# Sequence edits in a nanobody against a DinB-like protein

The target is a DinB-like domain-containing protein from *Deinococcus*.

Target sequence: MPHLLHFTPAPARTPEVGVLLSVLHEARARTLAHLAERPPDLDRQPAVGHSAGTLLYHVAAIELDWLYAEVRQEPFPDAVQEWFPHDVRDAAGHLSVVTGEPLERHLARLAWVRARLDDTFRDMTLPEFRRARRLEAYDVTPEWVLMHLSLHETHHAGQLALLP

Starting nanobody (both chains numbered sequentially): EVQLVESGGGLVQAGGFLRLSCELRGSSISGSVMAWFRQAPGKEREFVAGMRSSTRYAEFVKGRFTISRDNAKSTVYLQMSSLKPEDTAIYFCARGFSLSVSKSPSRYHYWGRGTQVTVSS

All structures, and all gains, losses and ties described here, are computed rather than measured.

## Round 1: S98N/S100N

In CDR3, S98 hydrogen-bonds to target D65, while S100 only grazes target D65 and V88. Incorporating S98N/S100N is predicted to leave affinity about the same, so the parent sequence stays.

N100 gains hydrogen bonds to the target backbone at V88 and R89, but N98 loses the D65 bond, and binder L99 loses its backbone bond to V88. These changes may cancel.

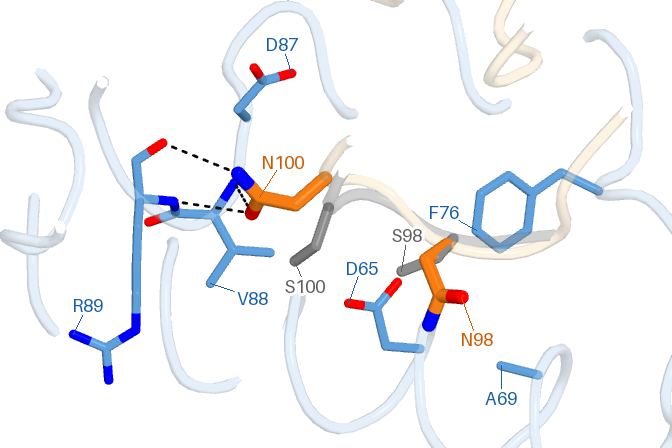
S98N/S100N near target D65, V88 and R89, with old side chains gray, new ones orange and target residues blue. These views use one predicted model apiece and draw its polar contacts as dashes; the text follows the consensus of the predictions, so the two can differ.

## Round 2: G31K/R52K

G31 in CDR1 lies lightly against target Q81. R52 in CDR2 forms a salt bridge with target D87 and hydrogen-bonds to the backbone of F84 and H86. If G31K/R52K were made, binding would probably be severely compromised, and the pair is dropped.

No reliable complex emerges. Lysine keeps the charge but may be unable to reproduce arginine's branching hydrogen bonds, and a long side chain may not fit at position 31.

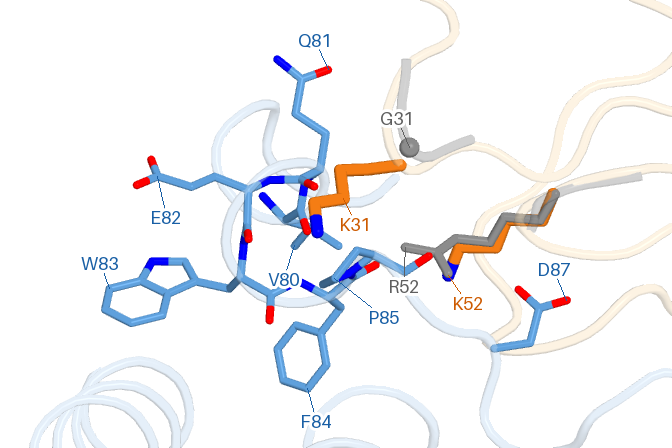
G31K/R52K laid onto the parent's pose, near target Q81, F84 and D87.

## Round 3: S100T/Y110L

In CDR3, S100 brushes target D65 and V88, and Y110 rests on target P75. The predicted affinity for S100T/Y110L is essentially unaltered, and the parent sequence is retained.

T100 remains peripheral, L110 makes no persistent contact, and binder S106 picks up packing with target L135. The tyrosine's contact with P75 seems dispensable here.

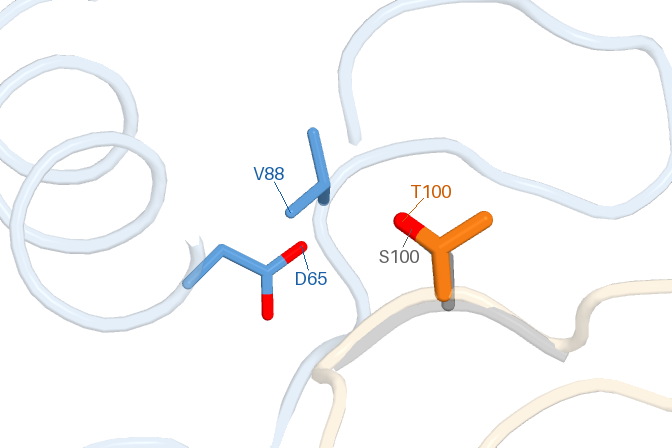
S100T beside target D65 and V88.

## Round 4: L99E/S104N

L99 in CDR3 occupies a pocket formed by target A61, L64, F76, F84 and V88. S104, in the same loop, hydrogen-bonds to target E136. With L99E/S104N included, the binder is expected to fall far behind the parent sequence, so neither edit is kept.

The variant cannot be placed reliably. Burying a carboxylate in a hydrophobic pocket beside acidic target D65 is the likelier cause, although S104N may contribute.

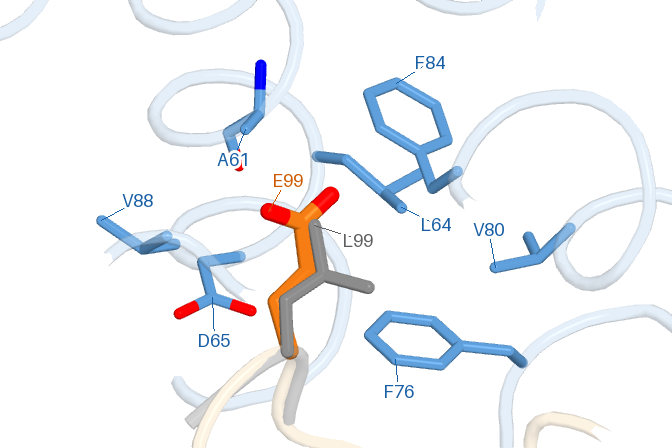
L99E laid onto the parent's pose, among target L64, D65, F76 and F84.

## Round 5: S32Q/R95E

S32 in CDR1 has no lasting target contact, and R95 in CDR3 just reaches target P75. Relative to the parent sequence, S32Q/R95E makes the modelled interaction stronger, and both edits are carried forward.

Q32 lies against target F76 and hydrogen-bonds to its backbone, plausibly because glutamine spans a gap that serine cannot. E95 makes no steady contact, and the edits' separate contributions are unknown.

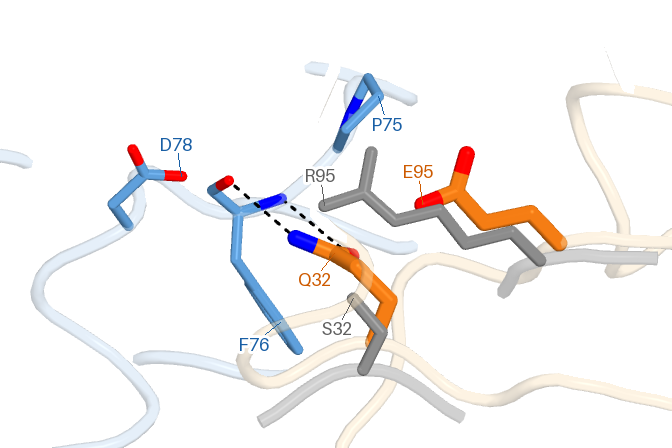
S32Q/R95E near target P75, F76 and D78.

## Round 6: S54K/L99F

S54 in CDR2 hydrogen-bonds to target D87 through both backbone and side chain, while L99 sits in the hydrophobic pocket. The predicted effect of S54K/L99F on binding is strongly negative, and the parent sequence stands.

No dependable binding mode is found. Lysine removes a hydroxyl suited to bonding with D87 at short range, and phenylalanine demands more room, but this round cannot separate the two effects.

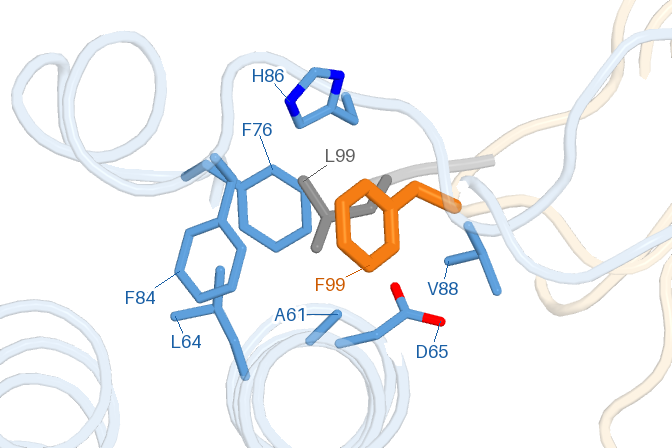
L99F among target L64, F76, F84 and V88.

## Round 7: R52H/S54P

Both CDR2 residues engage target D87, and R52 also binds the backbone of target F84 and H86. Incorporating R52H/S54P is predicted to reduce affinity sharply, and the pair is discarded.

The complex is too uncertain to assign contacts. Histidine is shorter than arginine and mostly uncharged, while proline has neither a hydroxyl nor a backbone NH, so the hydrogen-bond network around D87 probably unravels.

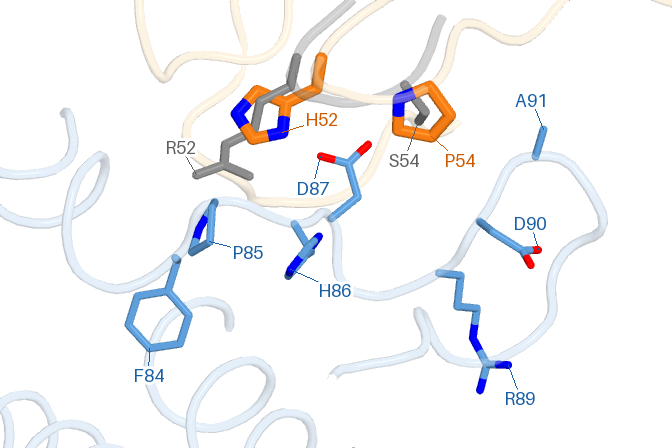
R52H/S54P beside target F84, H86 and D87.

## Round 8: S53R/H109R

S53 in CDR2 nestles against target H86 and hydrogen-bonds to D87. H109 in CDR3 skims target Q73. If S53R/H109R were made, binding would probably be much poorer, so the parent sequence is unchanged.

Again there is no trustworthy pose. Arginine might seem a good partner for D87, but it may be too long for a position so close to the target loop. H109R could also be responsible.

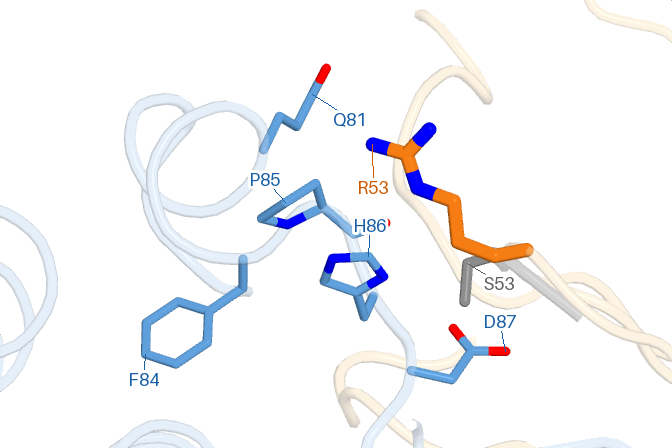
S53R near target P85, H86 and D87.

## Round 9: G31F/R107Q

In the current parent, the G31 backbone hydrogen-bonds to target Q81. R107 in CDR3 forms a salt bridge with target E70 and a hydrogen bond with Y138. The predicted affinity for G31F/R107Q is heavily compromised, and neither edit is retained.

The modelled placement is unreliable. Glutamine cannot supply the charge that pairs with E70, and a ring at position 31 may obstruct the backbone's approach to Q81.

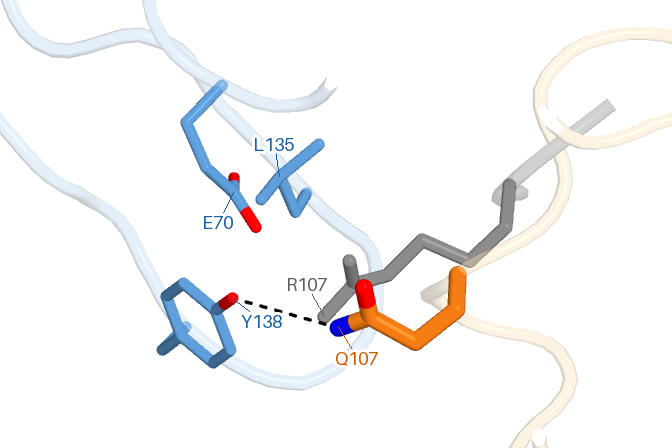
R107Q near target E70, L135 and Y138.

## Round 10: F97Q/S106R

In CDR3, F97 lies across target Q73, E74 and P75, and S106 hydrogen-bonds to the backbone of target E136. With F97Q/S106R included, the binder is expected to underperform the parent sequence, which therefore stays.

Q97 keeps E74 and P75 but loses Q73. R106 bonds to the target backbone at R134 and L135 and contacts L135 and E136. These additions apparently fail to offset losing the flat aromatic surface.

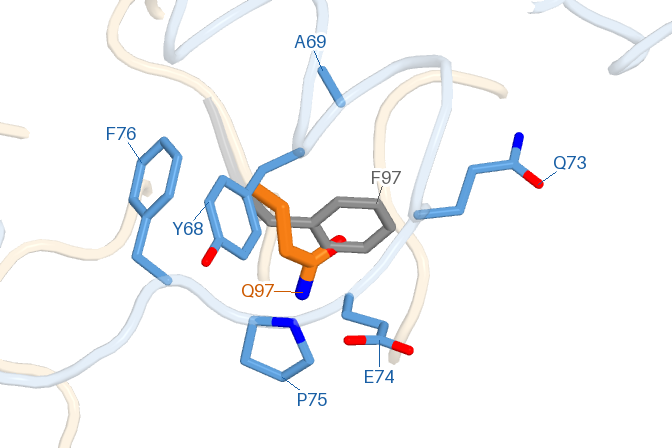
F97Q beside target Q73, E74 and P75.

## Round 11: S53V/L99F

S53 contacts target H86 and hydrogen-bonds to D87, and L99 occupies the pocket lined by target L64, F76 and F84. Relative to the parent sequence, S53V/L99F strengthens the predicted interaction, and both edits are adopted.

F99 retains the pocket contacts and its backbone bond to target D65, and now reaches V80. V53 packs against H86 and D87 without hydrogen bonds. Fuller hydrophobic packing may outweigh the lost polar contacts, which include binder R52's salt bridge. Because F99 is accommodated here, S54K is the likelier culprit in round 6.

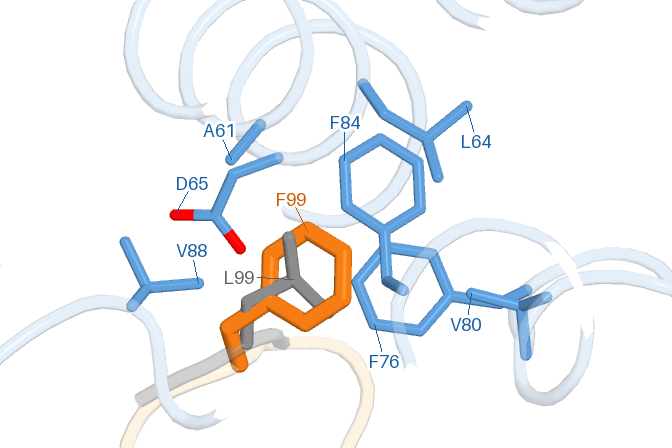
L99F among target L64, F76, V80 and F84.

## Round 12: G31T/S104T

The G31 backbone bonds to target Q81, and the S104 hydroxyl to target E136. The computed effect of G31T/S104T on binding is strongly negative, and the pair is set aside.

T31 touches V80 and Q81, and T104 touches E136, but both hydrogen bonds disappear. Together with the lysine and phenylalanine variants, this suggests that position 31 needs glycine's small size or flexibility, although it is never changed alone.

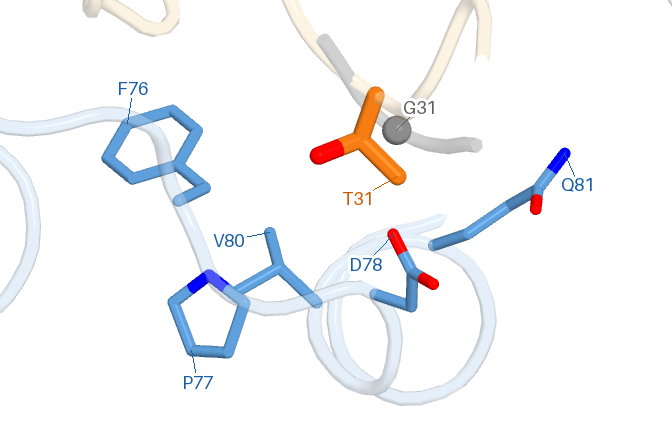
G31T beside target V80 and Q81.

## Round 13: V33T/T55P

Neither V33 in CDR1 nor T55 in CDR2 contacts the target consistently. Incorporating V33T/T55P is predicted to boost affinity, and the variant becomes the parent sequence.

The new residues also lack steady contacts, so any benefit seems indirect. Binder R56 now bonds to the backbone of target R89 and rests on A91, and the V53 backbone bonds to target D87. Proline may stiffen CDR2 in a favorable shape, but V33T could also contribute.

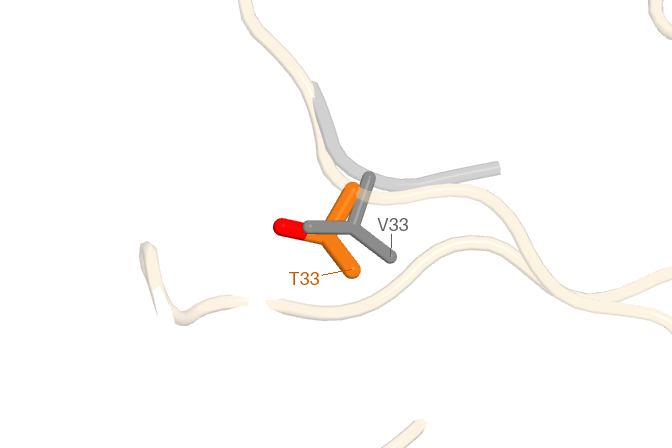
V33T, with no target residue close enough to be drawn.

## Round 14: V53K/R107F

V53 sits against target H86 and D87, and R107 pairs with target E70. If V53K/R107F were made, binding would probably be greatly weakened, so both edits are dropped.

K53 keeps valine's contacts and adds target P85, but forms no salt bridge with D87. F107 only grazes target E70 and L135. Loss of the E70 charge pair is a plausible cause, consistent with round 9.

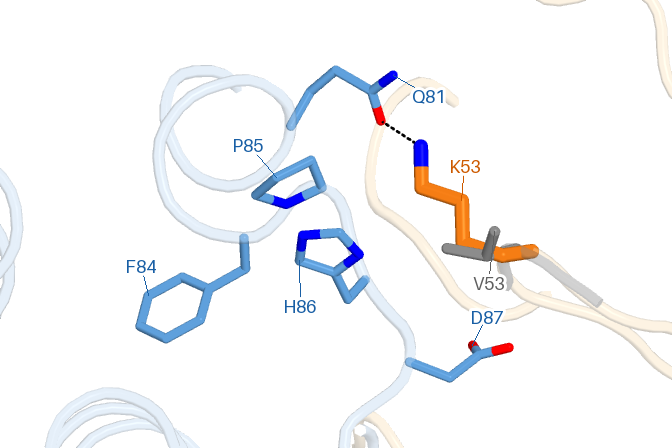
V53K near target P85, H86 and D87.

## Round 15: V53T/F97R

V53 contacts target H86 and D87, while F97 covers target A69, Q73, E74 and P75. The predicted affinity for V53T/F97R is compromised, and the parent sequence is kept.

T53 gains a side-chain hydrogen bond to D87 but loses H86, and R97 gives up E74 and P75. As in round 10, replacing the ring reduces coverage of this target loop, which may explain the decline.

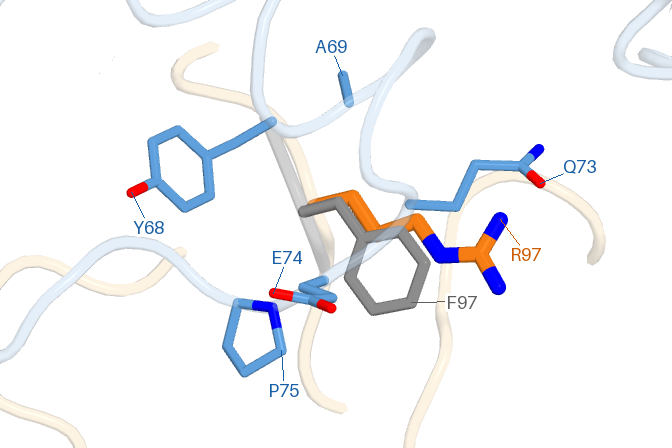
F97R near target A69, Q73, E74 and P75.

## Final design and target preferences

The best design carries S32Q/V33T/S53V/T55P/R95E/L99F. It is predicted to bind far better than the starting nanobody, with a confidently modelled interface.

Final sequence: EVQLVESGGGLVQAGGFLRLSCELRGSSISGQTMAWFRQAPGKEREFVAGMRVSPRYAEFVKGRFTISRDNAKSTVYLQMSSLKPEDTAIYFCAEGFSFSVSKSPSRYHYWGRGTQVTVSS

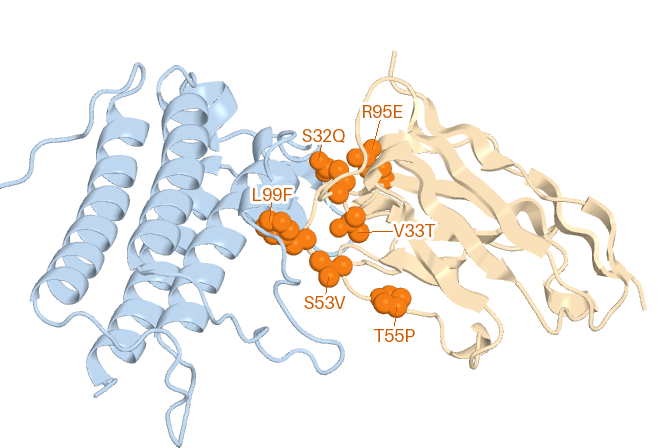
The final complex, with the target pale blue, the binder pale orange and side chains that differ from the start as orange spheres.

Because edits come in pairs, preferences at single positions remain inferences. In CDR3, the predictions favor a large hydrophobic residue at 99 for the pocket around target L64, F76, V80 and F84, and an aromatic ring at 97 over target Q73 to P75. They also favor R107 opposite target E70 and S104 opposite target E136. Binder positions 98, 100 and 110 appear more tolerant.

In CDR2, they favor R52 against the backbone of target F84 and H86, a compact residue such as valine at 53, and S54 bonding to target D87, with P55 possibly helping R56 reach the same loop. In CDR1, they favor G31 beside target Q81 and Q32 reaching target F76.

The predictions argue against charge in the pocket, any side chain at 31, polar replacements for F97 and loss of the positive charge at 107. Long basic residues at 53 or 54 also appear unfavorable, despite the acidic D87 nearby.